# Mutating a nanobody against an I36-family peptidase inhibitor

The target is a protein from Nocardia mexicana assigned to peptidase inhibitor family I36, and the sequence used here may be one domain of it. The binder is a nanobody, a single antibody domain of 114 residues that meets its target mainly through three loops, CDR1, CDR2 and CDR3. Nothing here has been measured in a laboratory: the structures are predicted, and each effect is called from how well the prediction model rates the interface.

Target sequence: MAVASAPVIAAAPAQAALECPYPNVCFYDDSGRRTGEFNDVTSEWQNIPPGAASHGARLAYNTRNDDVAYLRFEGGKQLCLPPGQVFDLSNGTLNGIRIAKSAKCE

Starting nanobody: QVQLVESGGGLVQAEGSLRLSCLVSGDTKNVASEGWYRQAPGKQREFVARIMWDDSIKYADSVRGRFTISKDNSKKTLYLQMGSLQPEDTAVYYCRLLTIYMYWGQGTQVTVSS

The predicted pose of the binder on its target:
Amino acid sequence: MAVASAPVIAAAPAQAALECPYPNVCFYDDSGRRTGEFNDVTSEWQNIPPGAASHGARLAYNTRNDDVAYLRFEGGKQLCLPPGQVFDLSNGTLNGIRIAKSAKCE
Amino acid sequence: QVQLVESGGGLVQAEGSLRLSCLVSGDTKNVASEGWYRQAPGKQREFVARIMWDDSIKYADSVRGRFTISKDNSKKTLYLQMGSLQPEDTAVYYCRLLTIYMYWGQGTQVTVSS
């Protein structure tokens, strides 16, 4: 019976994993396309200036286990992105990152 | 496994209102944002509204002042209150949950007649 194929309604909703090879902190546009990655632990900010692919990124994913990522935005606001977490950055314009040797945001 | 089920779509007259619901089920942790997108025939899916992990809210310019996003964590439900609807708002509306995965519902049709 060729018409017996039911719609795959029970198929999970469409999903896409945010790809980010360990130990990177990765940035993405709103569709989930990766625009850049950082993995250096530094004492100074790593700038993401206008024109860089990750400037104003929409999403950030920290794959590290023991290091937080501080994110800096236009206007000077900062956020701390804990290990293993994804943040939606839509209310800011990302312009810097600093990965620190601390497993917890202070 | 996460599932999203939209409801509340339908046919409505211009200047009318609808309230969309998105029931979120499954094990949800580390939610970065929850939001609404829409896709009109022949167009790309576009952002409508979202609530971020810190409870801040963003709207597309085309819907600011007319649409209100909200959520009820006890009911695991995301809402979109749509007012002052116009024919240009006609689309399939999708909810999205963002974790390390982007989860999408199957969508609910909204049709605004003149």
């Amino acid at each position: 019976m060729a018409v017996a194929s039911a719609p795959v309604i029970a198929a999970a909703p469409a999903q896409a994993a945010l790809e980010c090879p360990y130990p990177n902190v990765c940035f993405y546009d709103d569709s989930g396309r990766r625009t850049g990655e950082f993995n250096d632990v530094t004492s100074e900010w790593q700038n993401i200036p206008p024109g860089a692919a990750s400037h104003g990124a929409r999403l950030a994913y920290n794959t590290r286990n023991d290091d937080v990522a501080y994110l800096r935005f236009e206007g000077g606001k900062q956020l701390c992105l804990p290990p293993g977490q994804v943040f939606d950055l839509s209310n800011g314009t990302l312009n810097g990152i600093r990965i620190a040797k601390s497993a917890k945001c202070e | 496994q996460v599932q999203l089920v939209e409801s509340g779509g339908g046919l409505v007259q211009a200047e009318g209102s609808l309230r969309l619901s998105c029931l979120v089920s499954g094990d949800t942790k580390n939610v970065a944002s929850e939001g609404w997108y829409r896709q009109a025939p022949g167009k790309q899916r576009e952002f409508v509204a979202r609530i971020m992990w810190d409870d801040s809210i963003k709207y597309a310019d085309s819907v600011r002042g007319r649409f209100t996003i909200s959520k009820d964590n006890s009911k695991k439900t995301l809402y979109l209150q749509m007012g002052s609807l116009q024919p240009e708002d006609t689309a399939v509306y999708y909810c999205r949950l963002l974790t390390i995965y982007m989860y999408w519902g199957q969508g609910t049709q909204v049709t605004v007649s003149s």

Residues are numbered sequentially along each chain, so nanobody positions don't follow the usual antibody schemes.

The site on the target is a patch of strands with loops around it. The strand residues are Gln15 to Ala17, Arg58, Leu59, Tyr61 and Val86 to Asp88; the loops add Pro13, Ala14, Leu18, Asp30 to Gly32, Ser90 and Asn91. It therefore offers a greasy middle, two acids (Asp30 and Asp88) and a polar edge. In the starting model, the nanobody's CDR3 lies along target residues 14 to 18 with several backbone hydrogen bonds, its Arg50 and Arg96 face the two acids, and CDR2 covers Ser90 and Asn91.

Each mutant below is built on the current lead, which at first is the starting nanobody.

## 1. Asn30Leu

Asn30 sits in CDR1 at the rim of the interface, where it only grazes the target's Gln85. The mutation replaces a polar side chain with a greasy one of similar size. In the prediction it makes no real difference, and the current lead stays as it is. Leu30 grazes Gly84 and Gln85, still without a firm contact, while Met52 of the nanobody loses its touch on Asn91. A side chain so loosely engaged probably has little influence either way.

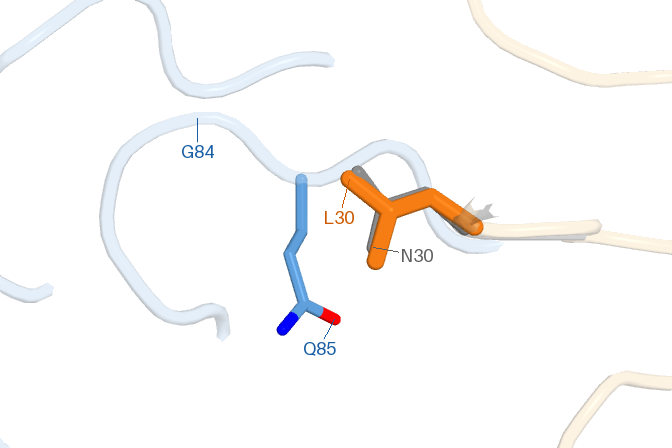
Close-up of Asn30Leu, with the old side chain in gray, the new one in orange and target residues Gly84 and Gln85 in blue. In every panel, a dashed line is a polar contact in that particular model; the text follows the consensus of the predictions, so the two can differ.

## 2. Lys58Asn

Lys58, in CDR2, lies against the target's Ser90. The mutation exchanges a long, positively charged side chain for a shorter, neutral one. This mutant comes out ahead in the prediction and becomes the current lead, so Asn58 is carried forward. Asn58 now makes a hydrogen bond to the target's Asn91, though Met102 in CDR3 gives up its contact with Gly32. The new bond is the visible gain, but this model alone can't show that it is the cause; removing a positive charge that had no acidic partner may matter as much.

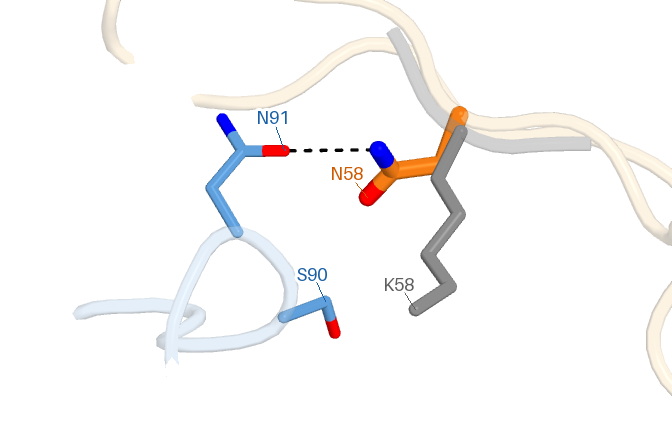
Close-up of Lys58Asn beside target residues Ser90 and Asn91.

## 3. Ala32Ile/Ile100Tyr

Two positions facing the greasy middle change together. Ala32 in CDR1 rests on the target's Val86 and Phe87. Ile100 in CDR3 covers Tyr61 and Val86, and its backbone pairs with that of Leu18. Both mutations add bulk. Together they are predicted to be severely harmful, and the current lead is kept. The model no longer places the nanobody on the target with any confidence, so there are no new contacts to interpret. Overcrowding is a plausible reason, but the pair doesn't reveal which residue is responsible.

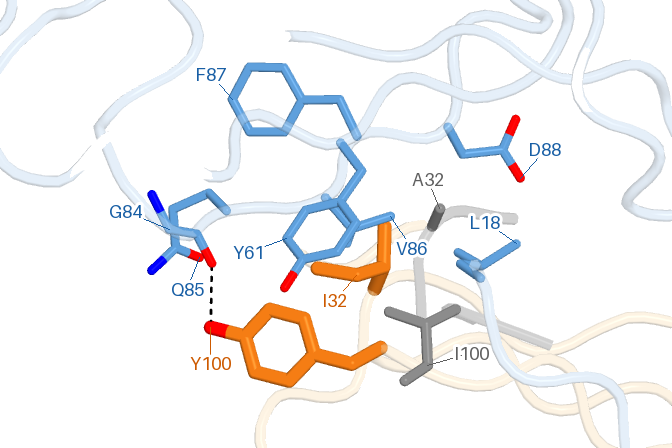
Close-up of Ala32Ile and Ile100Tyr, with target residues including Leu18, Tyr61, Val86 and Phe87.

## 4. Leu98Tyr/Tyr103Arg

Both mutations are in CDR3. Leu98 lies on the target's Leu59, and Tyr103 covers Gln15. The first becomes a larger aromatic residue, the second a positively charged one. Computed binding goes down, and the lead does not change. Tyr98 does well on paper, with a hydrogen bond to Arg58 and contact with both Arg58 and Leu59. Arg103, however, only skims Ala12, Pro13 and Gln15, and elsewhere Tyr37 and Arg50 of the nanobody lose their links to Asp30. That weakened hold on an acid may explain the drop, though the two mutations can't be separated.

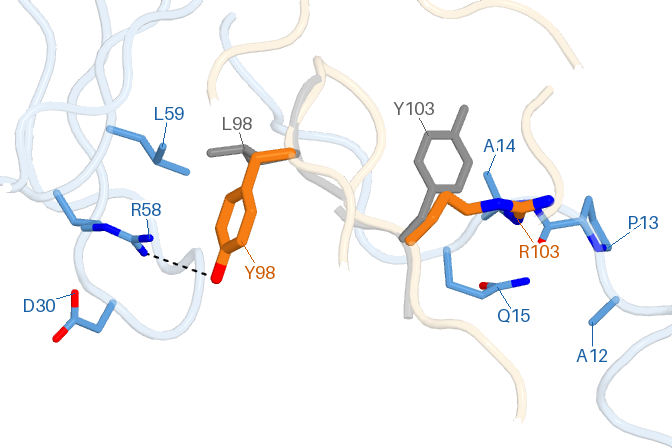
Close-up of Leu98Tyr and Tyr103Arg, with target residues including Gln15, Asp30, Arg58 and Leu59.

## 5. Leu98Asn

The same CDR3 position is now changed alone. Leu98 touches the target's Leu59, one greasy side chain against another, and asparagine is polar. The mutation is predicted to be helpful, and Asn98 joins the current lead. It still touches Leu59. Around it, Ala32 and Trp53 gain contact with Asp88 and Met102 gains Leu18, while Arg96 loses its salt bridge with Asp88. These shifts point in both directions, and the contacts don't explain why asparagine is favored over leucine.

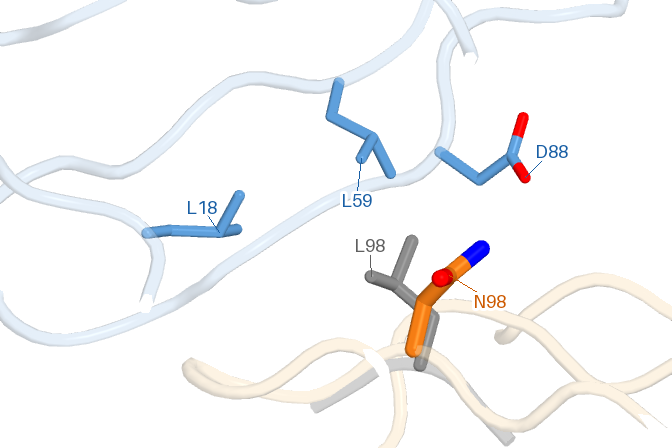
Close-up of Leu98Asn, with target residues Leu18, Leu59 and Asp88.

## 6. Trp53Gln/Ile100Thr

Trp53 in CDR2 covers the target's Leu79, Phe87 and Asp88, and its side chain hydrogen-bonds to the backbone of Asp88. Ile100 in CDR3 lies on Tyr61 and Val86 and pairs through its backbone with Leu18. Both give way to smaller, more polar residues. The mutant comes out ahead, and both mutations are carried forward. Gln53 keeps Phe87 and the bond to the backbone of Asp88, while Thr100 keeps every contact isoleucine had. Tyr101 also gains Ala16. The smaller side chains apparently do the same work with less greasy bulk, but the gain belongs to the pair.

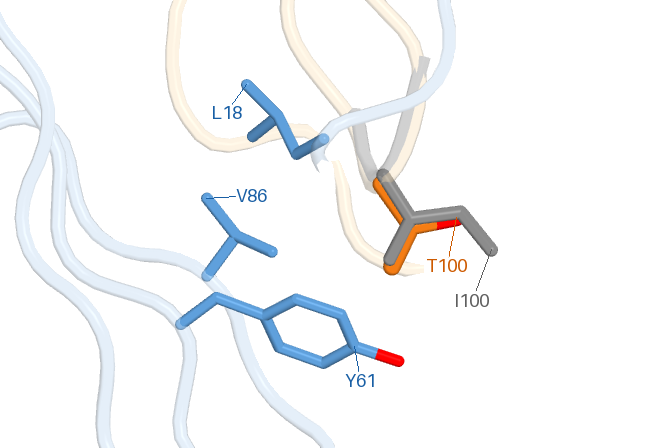
Close-up of Ile100Thr, with target residues Leu18, Tyr61 and Val86.

## 7. Asn98Gln

Asn98, which touches the target's Leu59, is lengthened by one carbon while keeping the same polar group. The mutation is predicted to be harmless but no improvement, so asparagine stays. Gln98 also touches Leu59. A few peripheral contacts fade: Asn30 with Gln85, and Met102 with Leu18 and Gly32. The chemistry is so similar that an even result is unsurprising.

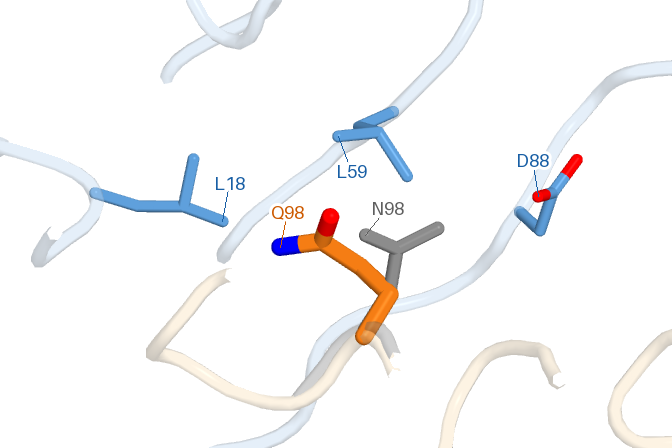
Close-up of Asn98Gln, with target residues Leu18, Leu59 and Asp88.

## 8. Tyr101Trp/Tyr103Asn

Two neighboring CDR3 tyrosines change. Tyr101 lies on the target's Ala16 and Ala17, and Tyr103 on Gln15. One gains a larger ring system, while the other loses its ring. Computed binding falls sharply, and the lead keeps both tyrosines. Yet Trp101 touches Gln15, Ala16 and Ala17, and Asn103 still reaches Gln15. The contacts therefore don't account for so large a loss, nor does the pair show which mutation causes it.

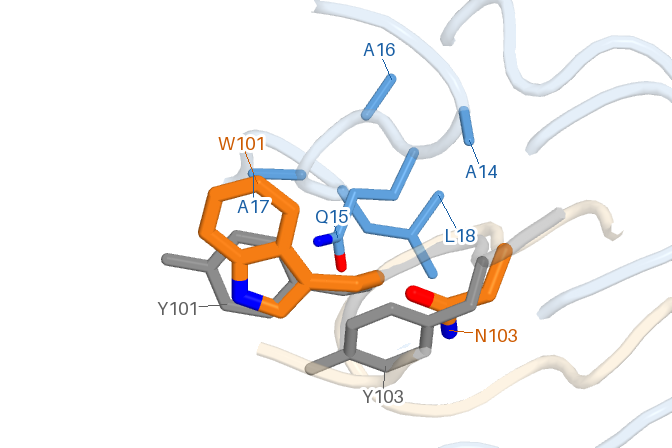
Close-up of Tyr101Trp and Tyr103Asn, with target residues including Gln15, Ala16 and Ala17.

## 9. Arg50Asp

Arg50, in CDR2, forms salt bridges with both of the target's acids, Asp30 and Asp88, and also hydrogen-bonds to Ser90. The mutation reverses its charge. It is expected to hurt badly, and arginine is retained. Asp50 finds a new partner in the target's Arg58 but now sits near Asp88, which carries the same negative charge, and the whole pose shifts. The likely reason is simple electrostatics: an acid is a poor match for an acidic patch, and one new salt bridge doesn't make up for two lost.

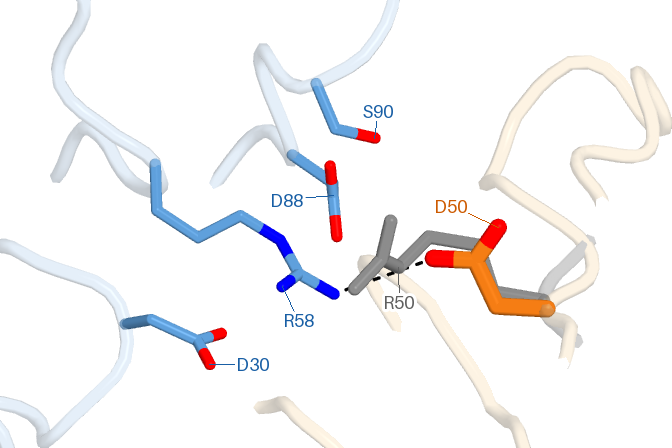
Close-up of Arg50Asp, with target residues Asp30, Arg58, Asp88 and Ser90.

## 10. Asn58Asp

Asn58, already part of the lead, hydrogen-bonds to the target's Asn91. Aspartate is nearly the same size but negatively charged. The model sees nothing to choose between them, and asparagine stays. Asp58 merely brushes Ser90 and the bond to Asn91 is gone, as is Asn30's contact with Gln85. Since losing that bond costs nothing noticeable, it probably contributes little to the predicted binding.

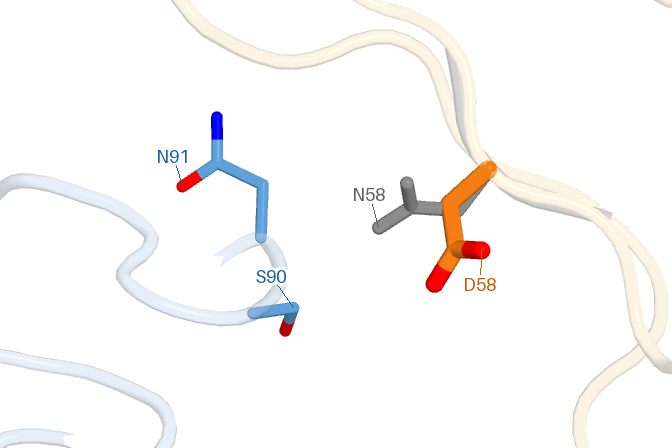
Close-up of Asn58Asp beside target residues Ser90 and Asn91.

## 11. Met52Ile/Met102Ile

Met52 in CDR2 touches the target's Asp88, Ser90 and Asn91. Met102 in CDR3 pairs through its backbone with Ala16 and covers Leu18, Ser31 and Gly32. Both flexible methionines become compact, branched isoleucines. The mutant is predicted to be helpful, and both isoleucines enter the current lead. Ile52 keeps Asp88 and Asn91. Ile102 retains its backbone pairing and exchanges Ser31 and Gly32 for Leu59, so it now lies against two leucines. That greasy match may be part of the gain, although Ile52 could contribute too.

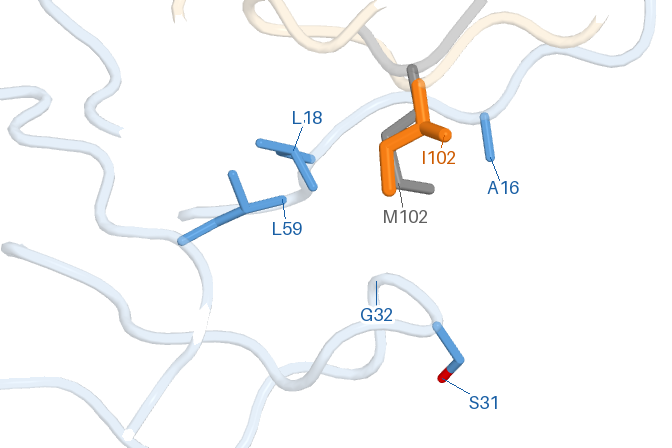
Close-up of Met102Ile, with target residues Ala16, Leu18, Ser31, Gly32 and Leu59.

## 12. Asn98Val/Thr100Val

Two CDR3 residues lose their polar groups. Asn98 touches the target's Leu59; Thr100 covers Tyr61 and Val86 and pairs through its backbone with Leu18. The prediction puts this mutant level with the lead, which remains unchanged. Both valines reproduce the contacts of the residues they replace, and the only loss is Ile52's touch on Asn91. With the contacts preserved, polarity at these two positions seems to matter little.

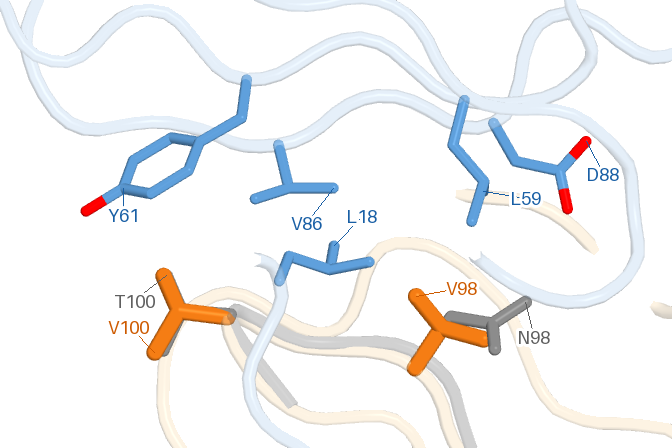
Close-up of Asn98Val and Thr100Val, with target residues including Leu18, Leu59, Tyr61 and Val86.

## 13. Asp54Trp/Ser56Asn

These mutations fall in CDR2, near the polar edge. Asp54 just grazes the target's Asn91, and Ser56 hydrogen-bonds to it. Tryptophan brings a large aromatic surface, asparagine a slightly longer polar group. Computed binding stays where it was, and neither mutation is kept. Trp54 spreads over Leu79 and Phe87, but Asn56 only grazes Asn91 and its hydrogen bond disappears. The new greasy contact and the lost polar one may roughly cancel.

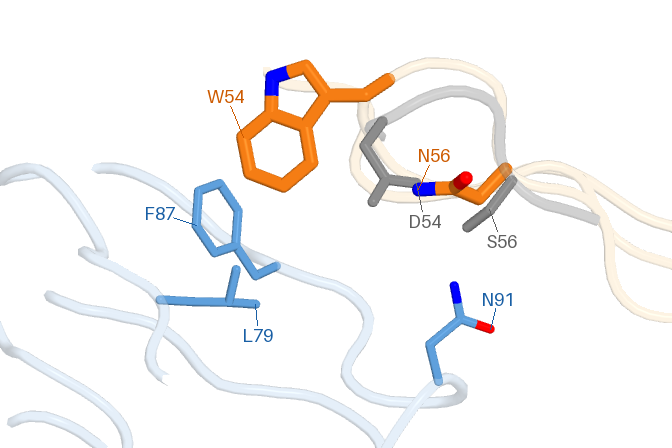
Close-up of Asp54Trp and Ser56Asn, with target residues Leu79, Phe87 and Asn91.

## 14. Ser33Ile

Ser33, in CDR1, is small and polar, and it both touches and hydrogen-bonds to the target's Asp88. Isoleucine is larger and can't make that bond through its side chain. The mutation is predicted to be strongly harmful, and serine stays. Ile33 still lies against Asp88, but without the bond. Ala32 also loses Val86 and Phe87, and a new hydrogen bond from Asn58 to Ser90 doesn't compensate. A greasy side chain pressed against a charged one is a likely cause.

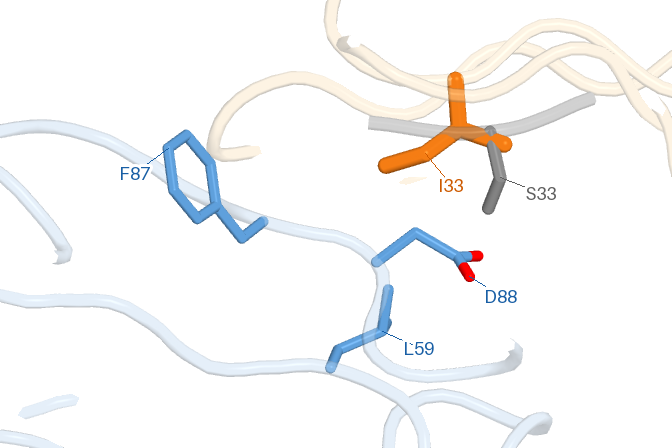
Close-up of Ser33Ile, with target residues Leu59, Phe87 and Asp88.

## 15. Ser33Arg/Tyr103Thr

Ser33 and its hydrogen bond to the target's Asp88 are tested again, this time with a positively charged replacement. In CDR3, Tyr103, which covers Gln15, becomes a small threonine. The mutant comes out behind, and the lead is unchanged. Arg33 does form salt bridges with Asp30 and Asp88, and Thr103 hydrogen-bonds to Gln15. But Arg50 loses its own salt bridges to the same two acids. The new arginine seems to displace an existing charge partner rather than add one, though Tyr103Thr may also contribute to the loss.

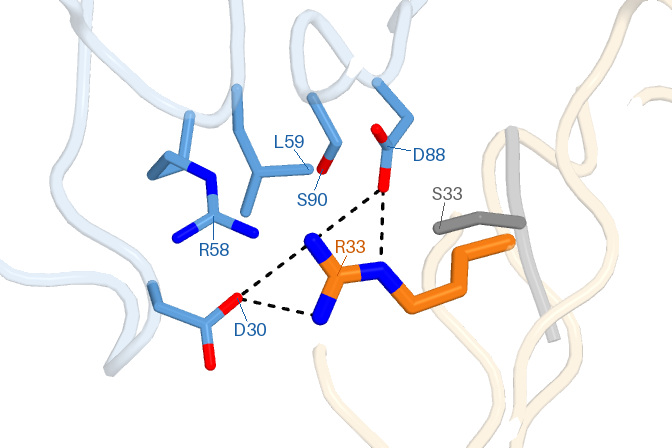
Close-up of Ser33Arg, with target residues including Asp30, Arg58 and Asp88.

## 16. Ser56Lys/Ile102Pro

Ser56 in CDR2 hydrogen-bonds to the target's Asn91. Ile102 in CDR3 pairs through its backbone with Ala16 and lies on Leu18 and Leu59. The replacements are a long, charged lysine and a rigid proline. Computed binding drops steeply, and both original residues remain. Lys56 touches Asn91, and Pro102 touches Ala17 and Leu18, but the backbone bond to Ala16 is lost, along with the one between Trp104 and Ala14. Proline has no backbone N–H and restricts the chain, which probably disturbs this pairing; the share due to Ser56Lys is unknown.

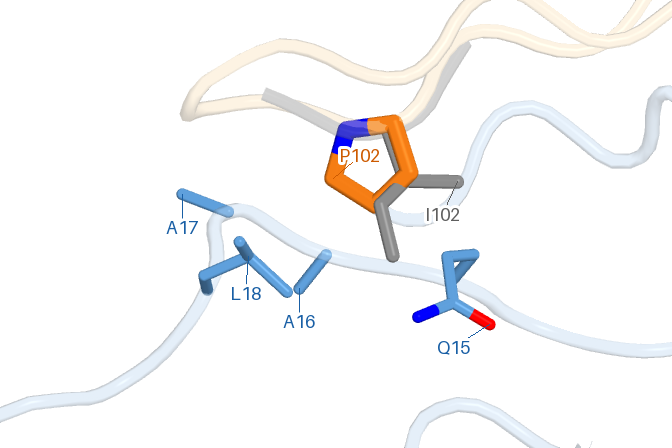
Close-up of Ile102Pro, with the old binder laid onto the new pose and target residues Gln15, Ala16, Ala17 and Leu18.

## 17. Thr28Val/Asn98Thr

Thr28 in CDR1 has no steady contact with the target, while Asn98 in CDR3 touches Leu59. Valine removes a polar group, and threonine is a smaller polar residue. Neither harm nor benefit is predicted, and the lead stands. Val28 remains free of the target, and Thr98 still touches Leu59. Ile52 loses Asn91, but Arg50 no longer sits close to the like-charged Arg58. Little changes where the mutations are, which fits the flat result.

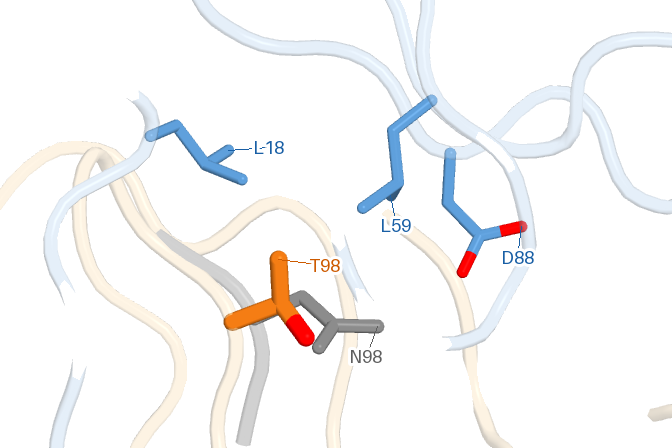
Close-up of Asn98Thr, with target residues Leu18, Leu59 and Asp88.

## 18. Arg96Ala/Tyr101Val

Arg96, in CDR3, forms a salt bridge with the target's Asp30 and a side-chain hydrogen bond to that residue's backbone. Tyr101 lies on Ala16 and Ala17. Both are cut down to smaller, uncharged, greasy residues. This is predicted to be harmful, and the lead keeps its arginine and tyrosine. Ala96 reaches nothing, Val101 keeps only Ala17, and Tyr37 loses its hydrogen bond to Asp30. Leaving that acid without its partners is the likeliest cause, though the smaller residue at 101 may add to it.

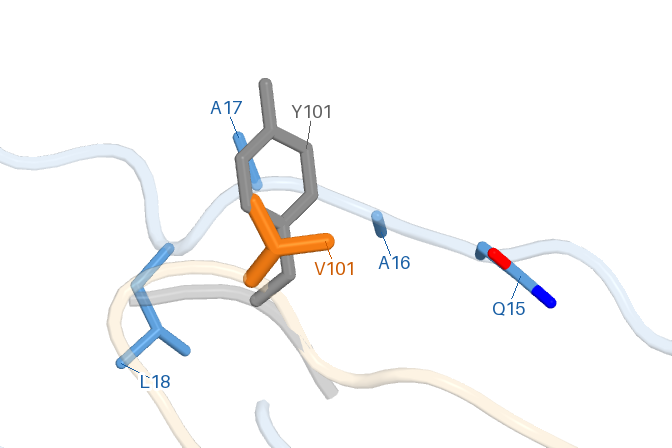
Close-up of Tyr101Val, with target residues Gln15, Ala16, Ala17 and Leu18.

## 19. Ser56Asn/Asn58Tyr

Ser56 and Asn58, both in CDR2, each hydrogen-bond to the target's Asn91. The first becomes a longer polar residue, the second a large aromatic one. The model rates the mutant on a par with the lead, so neither mutation is adopted. Asn56 has no steady contact, and Tyr58 lies on Ser90 instead. Both bonds to Asn91 are gone without a visible penalty, so this edge of the site seems to be forgiving.

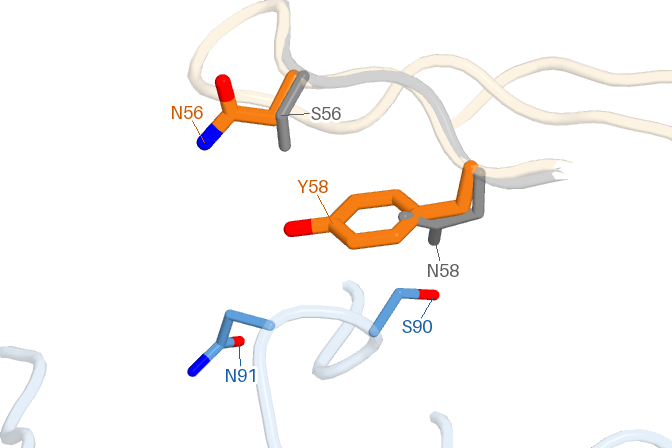
Close-up of Ser56Asn and Asn58Tyr beside target residues Ser90 and Asn91.

## The best design

The best design overall is the lead left by the Met52Ile/Met102Ile mutant. It carries six mutations relative to the start: Met52Ile, Trp53Gln, Lys58Asn, Leu98Asn, Ile100Thr and Met102Ile. Its predicted binding is far better than that of the starting nanobody, and the model is confident of the interface.

Final nanobody: QVQLVESGGGLVQAEGSLRLSCLVSGDTKNVASEGWYRQAPGKQREFVARIIQDDSINYADSVRGRFTISKDNSKKTLYLQMGSLQPEDTAVYYCRLNTTYIYWGQGTQVTVSS

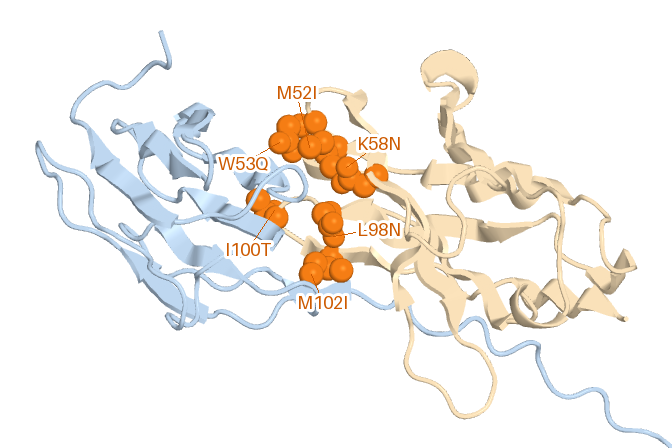
The whole final complex, with the target in pale blue, the binder in pale orange and the side chains that differ from the start as orange spheres.

## What this target wants from a binder

The predictions favor positive charge facing the target's Asp30 and Asp88. Arg50 is the clearest case, since reversing its charge alone is strongly harmful. Arg96 probably belongs with it, though it was removed only alongside a change at Tyr101. More charge is not automatically better: Arg33, tested with Tyr103Thr, takes over the acids that Arg50 was holding. Position 33 itself favors a small polar residue that can hydrogen-bond to Asp88, and greasy isoleucine is one to avoid.

Along target residues 14 to 18, the predictions favor a CDR3 that keeps its backbone pairing. Isoleucine at 102 suits the nearby Leu18 and Leu59, while proline there is best avoided, with the caution that it was tried together with Ser56Lys. Tyr101 and Tyr103 are best left alone. Every mutant that alters either one comes out behind, although always with a second mutation present.

At position 100, threonine and valine look interchangeable, and the one attempt at tyrosine, made together with Ala32Ile, lost the pose. Position 98 is tolerant: asparagine, glutamine, valine and threonine rate alike, though leucine is less favored than asparagine.

The polar edge at Ser90 and Asn91 asks for little. Asparagine, aspartate and tyrosine at 58 perform equally, and lysine is the one to avoid. Hydrogen bonds to Asn91 can be lost without a predicted cost, so design effort is better spent on the acids and on the CDR3 pairing.